A surface that mixes acidic and greasy side chains poses a chemical problem: a binder must cover the nonpolar parts without stripping water from carboxylates that it then leaves unpaired. The target here, a bacterial response regulatory domain-containing protein, offers such a surface to a nanobody of 126 residues. The structures and binding effects described below are model predictions, and none is an experimental finding.

Target sequence: MSKIKVMFSSRPKLLSDIIRNMIERQSDMIVVGEVIDPIELIFALRDTDVDVVIITPHKANGEPRICGQLLKENPKMRILILTGESESVHIYQSGSRPEKIERPTEQIIIDVIRNHN

Starting nanobody: QVQLVESGGGLVQAGGSLRLSCAASGRTSDIISVGWFRQAQGKEREFVATIVKKSGRTYYTNSVKGRFTISRDDATNTVYLQMNSLKPEDTAIYYCAASDFYRFGGYVKPSDYDYWGQGTQVTVSS

In silico complex, binder last:
């Protein structure tokens, strides 16, 4: 039984701590790293085996350009962008159209990480 | 778990060189990064250098750039710190530390490391 490996790229620290605590309560998940600048994910993902990346940008204008490169190099990975301003999650993965969920509950975020529908 | 043992410290004149070694044993396959920290008498432990095990990426604190080099030997699970052009201000206990959690660059702190060696004294005389 392998755990789902999660990496964060998040500011502010409070939101990052909330999400980390949520994930660490799940027996099937493990946090394997954190970066502050999303550009560092390019290097971090080469050095660490990661299933899901969670990005919490300061602004609601997520950065699709970085997601494209990350998915190109890591095609089985999923990217979740959690925007504090809009309280939404955007889900990116290879071969699928981006998805958006408004005001997701904690359980919905966990289900997305598990790849549950 | 992981055990870390430092060696190579000692007394050296200013302008001299030392090479520190950090030998890792135990369950080392999960280690993502190894770093060197130092603590001068009466000061807080401070970051010196780090190396990411898989890619070999390195990062140095500004005061040692160009003088210190961190490197690794995967065959022996050993990380080295080559210290050149040593100054009296480099006098400290040097600690090796390892982490199984990815964090890199200017955000690296002692709290990011889970495993620590006992330290080795480096003394640089005038």
């Amino acid at each position: 039984m392998s755990k789902i490996k999660v990496m964060f790229s998040s500011r502010p620290k409070l939101l990052s701590d909330i999400i980390r605590n949520m994930i660490e309560r799940q027996s099937d998940m493990i946090v394997v790293g954190e970066v502050i600048d999303p550009i560092e994910l390019i290097f971090a993902l080469r050095d660490t085996d990661v299933d899901v990346v969670i990005i919490t940008p300061h602004k609601a204008n997520g950065e699709p350009r970085i997601c494209g490169q990350l998915l190109k190099e890591n095609p089985k990975m999923r990217i979740l962008i959690l925007t504090g301003e809009s309280e939404s999650v955007h889900i990116y993965q290879s071969g699928s159209r981006p998805e958006k969920i408004e005001r997701p509950t904690e359980q919905i975020i966990i289900d997305v990480i598990r790849n549950h529908n | 778990q992981v055990q870390l043992v430092e060696s190579g410290g000692g007394l050296v004149q200013a302008g001299g060189s030392l090479r520190l070694s950090c030998a890792a044993s135990g369950r080392t396959s999960d280690i993502i990064s190894v770093g060197w920290f130092r603590q001068a008498q009466g000061k807080e432990r401070e970051f010196v250098a780090t190396i990411v095990k898989k890619s070999g990426r390195t990062y140095y604190t500004n005061s040692v750039k160009g003088r210190f080099t961190i490197s690794r030997d995967d065959a022996t699970n050993t990380v080295y710190l080559q210290m050149n052009s040593l100054k009296p201000e480099d006098t400290a206990i040097y600690y090796c530390a390892a982490s199984d959690f990815y964090r890199f660059g200017g955000y690296v702190k002692p709290s990011d490391y889970d495993y620590w060696g006992q330290g080795t004294q480096v003394t640089v005389s005038s």

Numbering runs sequentially along each chain, without an antibody scheme. At the start, the binder's CDR2 loop meets a target helix around Asp47. In CDR3, Phe101 lies along the target's Val31 to Glu34, and Tyr102 reaches between the helix and a strand bearing Met7. Each design is built on and compared with the reference, the best sequence so far. Replacements always refer to the binder.

The first design is p.Arg57Lys/p.Val108Gly. Arg57, in CDR2, forms a salt bridge with the target's Glu40 and rests against Phe43, while Val108, in CDR3, makes no lasting contact. Introducing the pair is predicted to raise binding, and this becomes the reference. Neither new residue holds the target, but the binder's Ile32 now meets Thr48, and its Lys54 gains contact with Arg46 and a hydrogen bond to the Leu45 backbone. Among the losses are the binder's approaches to Arg20, including an unfavorable one by Arg103. A slight resettling may explain the gain, though neither replacement can be credited alone.

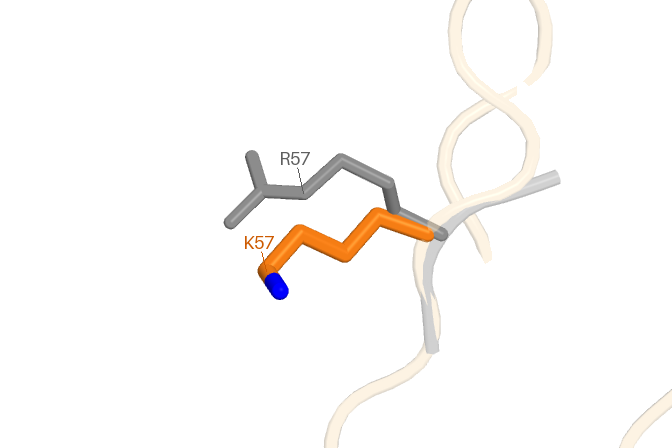
Close-up of p.Arg57Lys with the old binder laid onto the new pose, the old side chain gray and the new one orange; target residues, blue in these close-ups, are too distant to be drawn here. Here and below, any dashes link polar atoms that lie close in one sampled model; the discussion ignores those that don't recur across predictions.

Next comes p.Val52Ile/p.Thr58Ile/p.Pro110Glu. Val52, in CDR2, leans on the target's Asp47, whereas Thr58 and Pro110 stay clear of the target. The sequence containing these replacements binds about as tightly in the model, so the reference stands. Ile52 keeps the Asp47 contact and the other two add none, suggesting room here for a slightly larger nonpolar side chain.

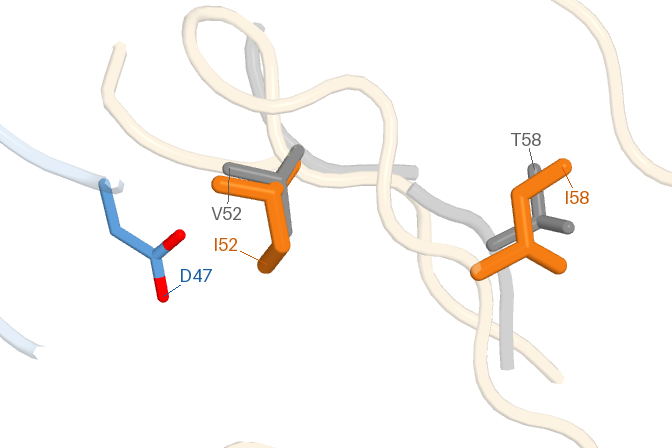
Close-up of p.Val52Ile/p.Thr58Ile with the target's Asp47.

The replacement p.Asp114Asn removes a charge from a CDR3 position that does not engage the target. In a word, the prediction is neutral, and it is not kept. Asn114 is equally uninvolved, and although the binder's Phe101 regains contact with Arg20, this brings no evident benefit.

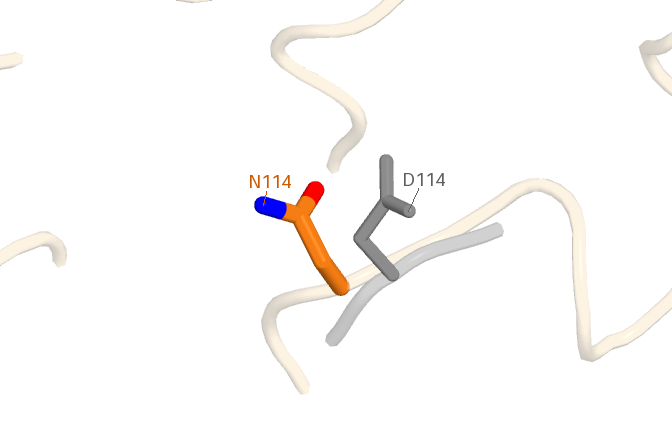
Close-up of p.Asp114Asn, with no target residue near enough to draw.

With p.Val52Gly, the side chain resting on the target's Asp47 is removed altogether. Introduced into this binder, it severely impairs predicted binding. Gly52 loses the contact, and a hydrogen bond that the binder's Tyr107 makes to Asp47 in the reference also disappears. Valine probably helps hold the surroundings of that carboxylate in shape.

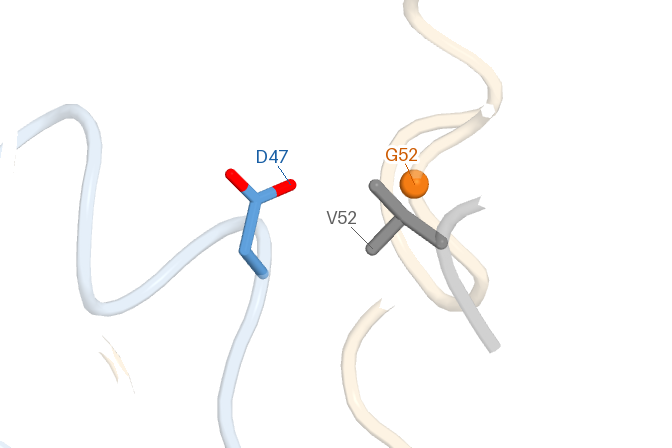
Close-up of p.Val52Gly with the target's Asp47.

The design p.Val52Ile/p.Ser99Leu/p.Asp114Asn again alters the valine beside Asp47, together with two CDR3 residues that have no regular target partner. Given these replacements, the variant is expected to fall far short of the reference. The model cannot place it on the target with confidence, so there are no contacts to interpret. Ile52 and Asn114 were each tolerated earlier, which leaves Leu99 or the combination under suspicion.

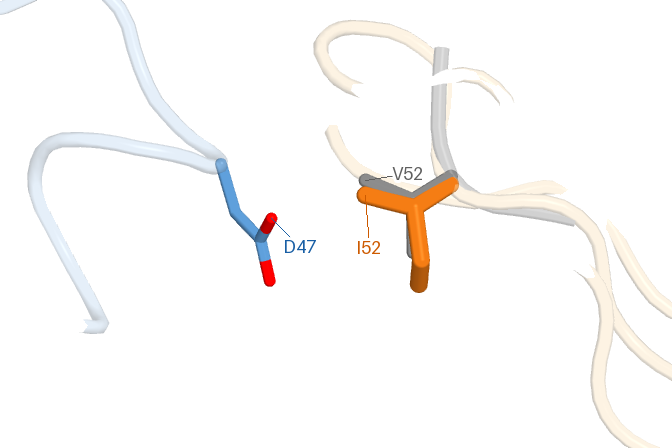
Close-up of p.Val52Ile, with the variant laid onto the earlier design's pose beside the target's Asp47.

In p.Asp100Val/p.Gly105Asn/p.Asp114Asn, all the changes fall in CDR3. Asp100 only grazes the target's Val32, and the other two make no persistent contact. This form of the binder is predicted to grip more tightly and becomes the reference. Val100 still just brushes Val32, and neither asparagine engages the target, so contacts do not explain the gain. Shedding negative charge near an acidic surface may help, although Asn114 alone made no clear difference.

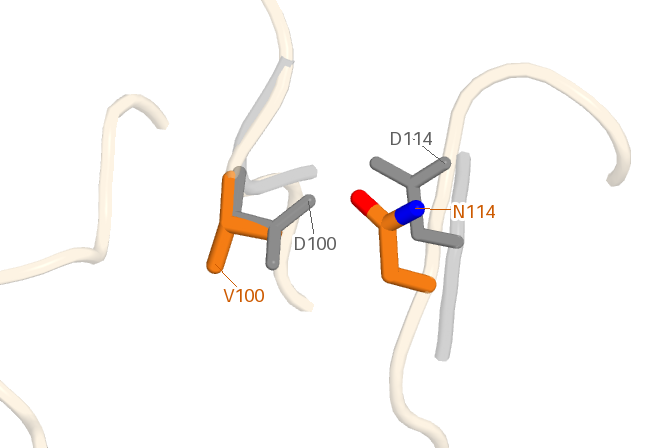
Close-up of p.Asp100Val/p.Asp114Asn, with no target residue near enough to draw.

The replacement p.Ser55Asp changes a CDR2 serine that hydrogen-bonds to the target's Asp47. Introducing it is predicted to lower binding. Asp55 puts one carboxylate beside another, and the binder's Lys54 loses its contact with Arg46. Trading a hydrogen-bond donor for a repelling charge is the likely cost.

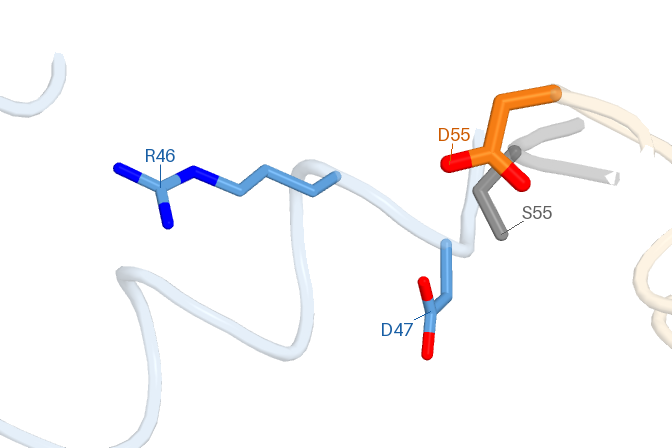
Close-up of p.Ser55Asp with the target's Arg46 and Asp47.

In p.Val52Thr, the valine against the target's Asp47 keeps its branched shape but swaps a methyl for a hydroxyl. The resulting sequence binds more loosely in the model. Thr52 retains the contact and even hydrogen-bonds to Asp47, yet the binder's Lys54 slips from Asp49 and its Tyr102 from Asp47. The new bond may not repay the cost of taking a hydroxyl out of water. Together with the glycine and isoleucine results, this suggests a preference for nonpolar bulk.

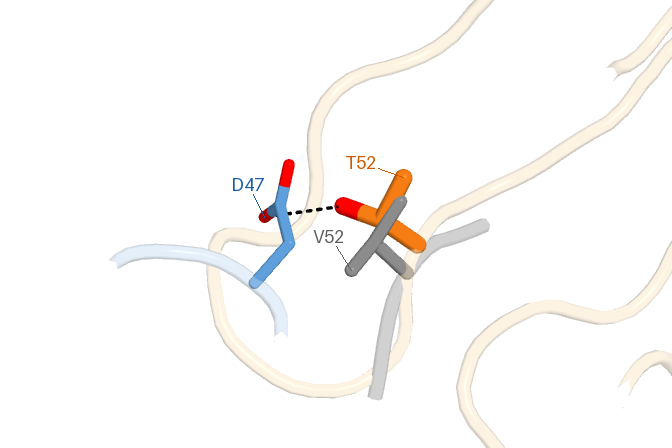
Close-up of p.Val52Thr with the target's Asp47.

The design p.Arg103Asn replaces a CDR3 arginine that forms a salt bridge with the target's Glu34. The predicted verdict, briefly, is much worse. Asn103 finds no partner, and the neighboring Tyr102 loses its backbone hydrogen bond to Glu34. The damage thus seems to extend beyond the charge pair to the way the loop lies on the target.

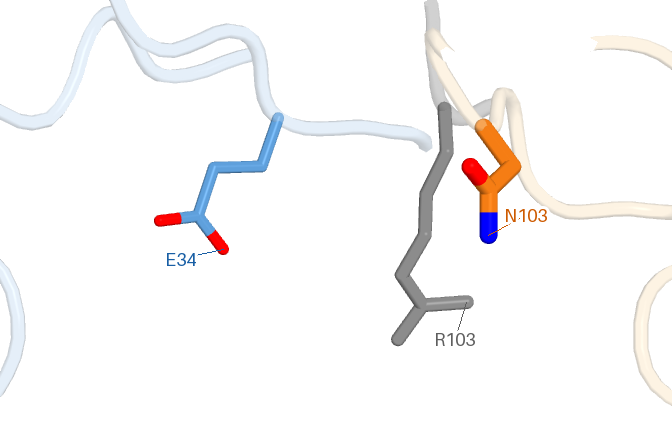
Close-up of p.Arg103Asn with the target's Glu34.

The pair p.Ser29Glu/p.Tyr102Arg alters two loops. Ser29, in CDR1, has no stable contact, while Tyr102 nestles against the target's Met7, Val35, Ala44 and Asp47 and pairs its backbone with Val32 and Glu34. In this binder, the pair greatly impairs predicted binding. No reliable bound arrangement emerges. Forcing a charge into a largely nonpolar recess is a plausible cause, but Glu29 may contribute.

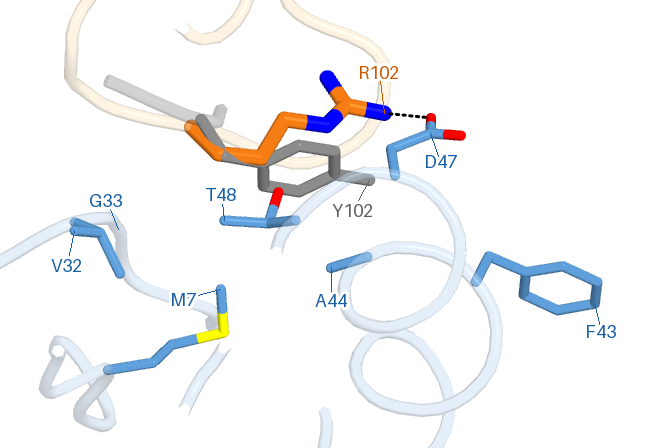
Close-up of p.Tyr102Arg with target residues including Met7, Val32, Phe43, Ala44 and Asp47.

Now p.Ser99Leu is tried alone, at a CDR3 position where serine does not engage the target. The variant is expected to surpass the reference, and it takes over that role. Leu99 makes no lasting contact either, and the binder's Tyr102 gives up its touch on Asp47, so any benefit is probably indirect, perhaps through support of the loop. The earlier design containing Leu99 fared very poorly, but it had Ile52 and lacked Val100 and Asn105. A replacement's effect can depend on its company.

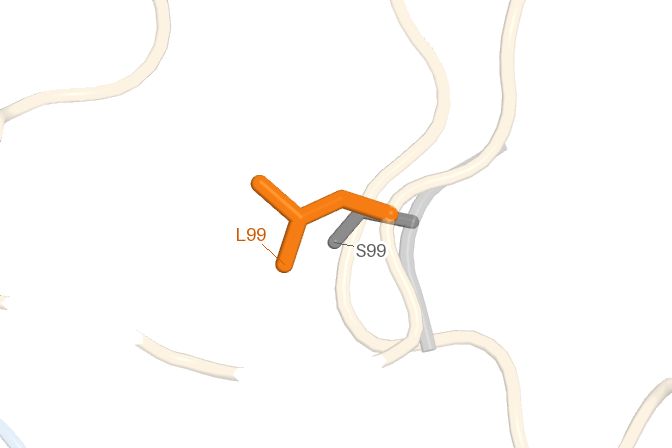
Close-up of p.Ser99Leu, with no target residue near enough to draw.

In CDR1, p.Asp30Asn neutralizes a residue that skims the target's Ile30. The Asn30 form is predicted to grip about as tightly, leaving the reference unchanged. It lightly touches Lys5 as well as Ile30, while the binder's Lys54 loses contact with Asp49. This edge of the interface appears indifferent to the choice between acid and amide.

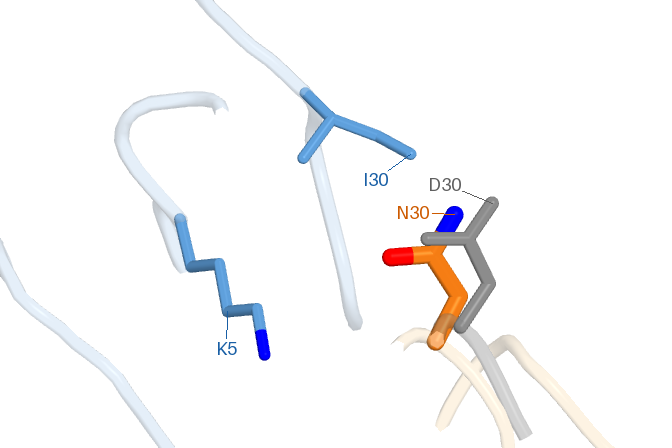
Close-up of p.Asp30Asn with the target's Lys5 and Ile30.

Also in CDR1, p.Arg27Asn removes a positive charge lying near the target's Lys3. Introducing it should leave predicted binding essentially intact, and it is not carried forward. Asn27 ends the like-charge encounter and makes no contact of its own. Water probably screens such flexible, peripheral charges well enough that separating them gains little.

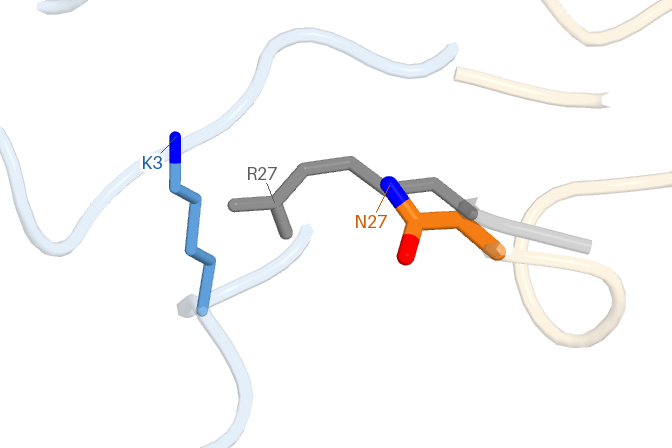
Close-up of p.Arg27Asn with the target's Lys3.

With p.Tyr102Ser, a small hydroxyl side chain replaces the ring that sits against the target's Met7, Val35 and Ala44. This sequence binds far more loosely in the model. Ser102 preserves the backbone hydrogen bonds to Val32 and Glu34 but loses the ring's contacts, and the binder's Phe104 picks up Ala44. Backbone pairing seems insufficient when the recess is left unfilled.

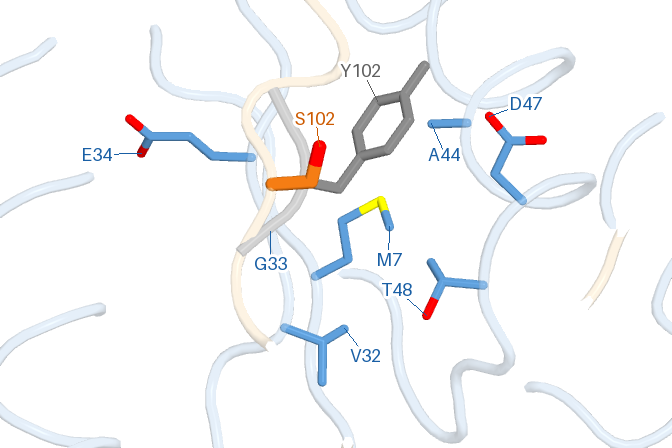
Close-up of p.Tyr102Ser with target residues including Met7, Val32, Glu34 and Ala44.

The design p.Asp30Glu/p.Ser55Ala/p.Tyr107Arg spans all three CDRs. Asp30 brushes the target's Ile30, while Ser55 and Tyr107 both hydrogen-bond to Asp47. Summed up, the prediction is far worse. Glu30 settles against Ile30, Ala55 merely grazes Arg46, and salt bridges form from Arg107 to Asp47 and from Arg103 to Glu34. However, the binder's Lys54 leaves Arg46 and its Phe104 leaves Phe43. The charge pairs apparently cannot make up for the lost hydroxyls and packing, though blame cannot be assigned to one replacement.

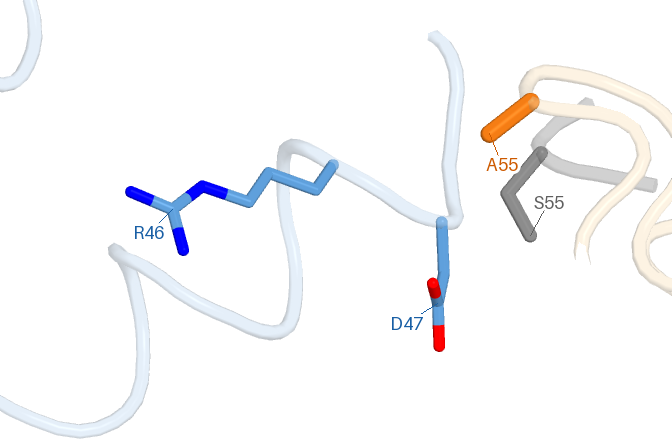
Close-up of p.Ser55Ala with the target's Arg46 and Asp47.

On its own, p.Tyr107Gly removes the CDR3 phenol that hydrogen-bonds to the target's Asp47. Introduced here, it impairs predicted binding. Gly107 makes no contact, and the binder's Tyr102 loses Val35, although its Ser29 backbone gains a hydrogen bond to Lys5 and Arg103 bridges to Glu34. Tyrosine likely serves both as a donor and as a brace for the loop.

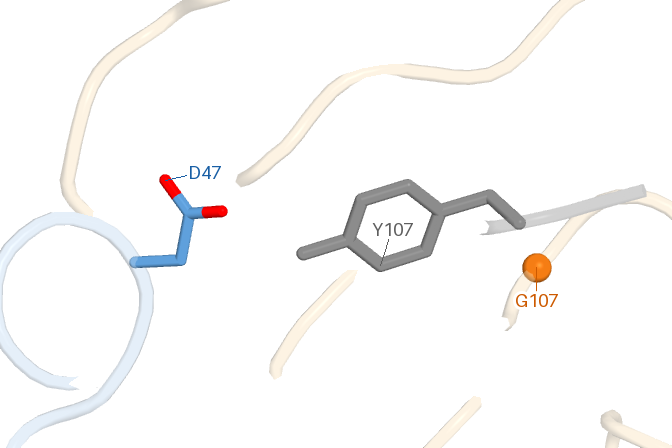
Close-up of p.Tyr107Gly with the target's Asp47.

The replacement p.Arg103Gly acts on an arginine that, in the current reference, only lightly touches the target's Glu34. The variant is expected to fall short of the reference. Gly103 keeps a faint contact, but the binder's Phe104 shifts from Glu40 and Phe43 toward Glu34 and Val35. As with asparagine at this position, a neighbor is disturbed, so arginine may help organize the loop even without a firm salt bridge.

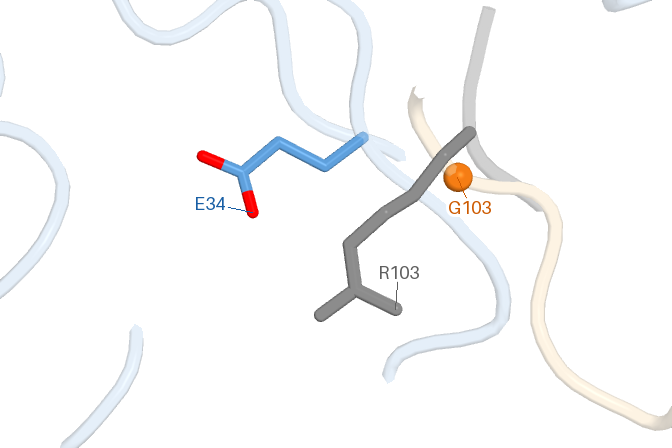
Close-up of p.Arg103Gly with the target's Glu34.

In p.Tyr102Leu, an aliphatic side chain replaces the ring lodged among the target's Met7, Val35 and Ala44. The leucine form is predicted to grip far less tightly. It keeps the backbone bonds and Ala44 but misses Met7 and Val35, and the binder's Phe104 loses Phe43, even as Arg103 bridges to Glu34. Being nonpolar is evidently not enough, and the recess seems to need tyrosine's reach and flat shape.

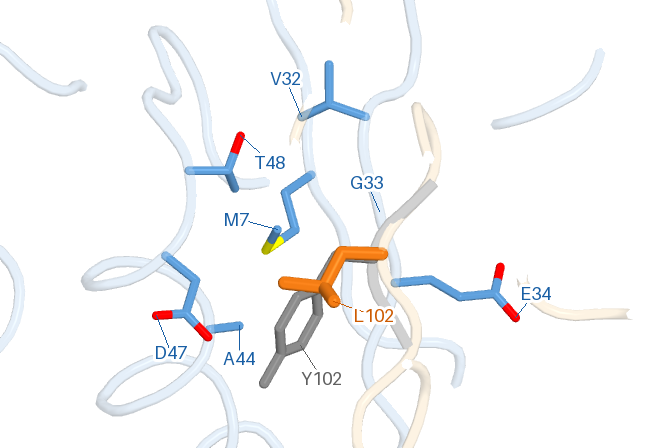
Close-up of p.Tyr102Leu with target residues including Met7, Val32, Glu34 and Ala44.

The best design overall carries p.Arg57Lys/p.Ser99Leu/p.Asp100Val/p.Gly105Asn/p.Val108Gly/p.Asp114Asn. It has a confidently modelled interface and is predicted to bind far better than the start, although none of these new side chains makes a firm target contact.

Final nanobody: QVQLVESGGGLVQAGGSLRLSCAASGRTSDIISVGWFRQAQGKEREFVATIVKKSGKTYYTNSVKGRFTISRDDATNTVYLQMNSLKPEDTAIYYCAALVFYRFNGYGKPSDYNYWGQGTQVTVSS

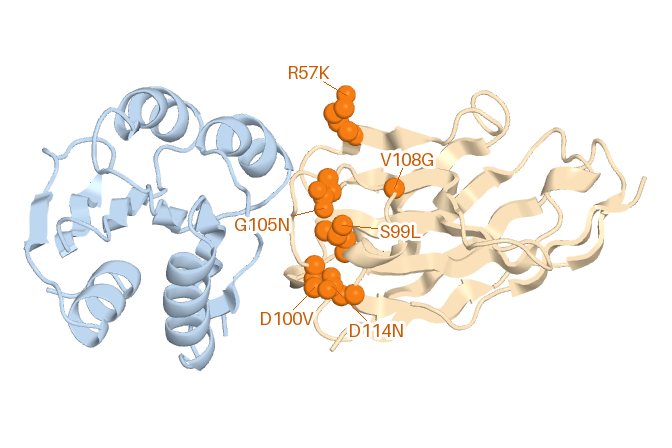
The whole final complex, with the target pale blue, the binder pale orange and the side chains that differ from the start as orange spheres.

For this target, the predictions favor a CDR3 with tyrosine at 102, filling the recess formed by the target's Met7, Val35 and Ala44 while pairing its backbone with Val32 and Glu34. Arginine is preferred at 103. On either side, the binder's Phe101 covers Val31 to Glu34 and its Phe104 covers Glu40 and Phe43, although neither was varied. Around the target's Asp47, the predictions favor a branched nonpolar residue at binder position 52 and neutral hydroxyl donors at 55 and 107, with the untested Lys54 securing Leu45 to Asp49.

They disfavor shrinking Tyr102, stripping the side chain from 52, 103 or 107, making 52 polar, and placing an acid at 55. An added salt bridge is no assurance of improvement, and neutralizing binder positions 27 or 30 offers little. The predicted gains come from keeping the central contacts and adjusting the residues around them, judging each replacement in the sequence that will carry it.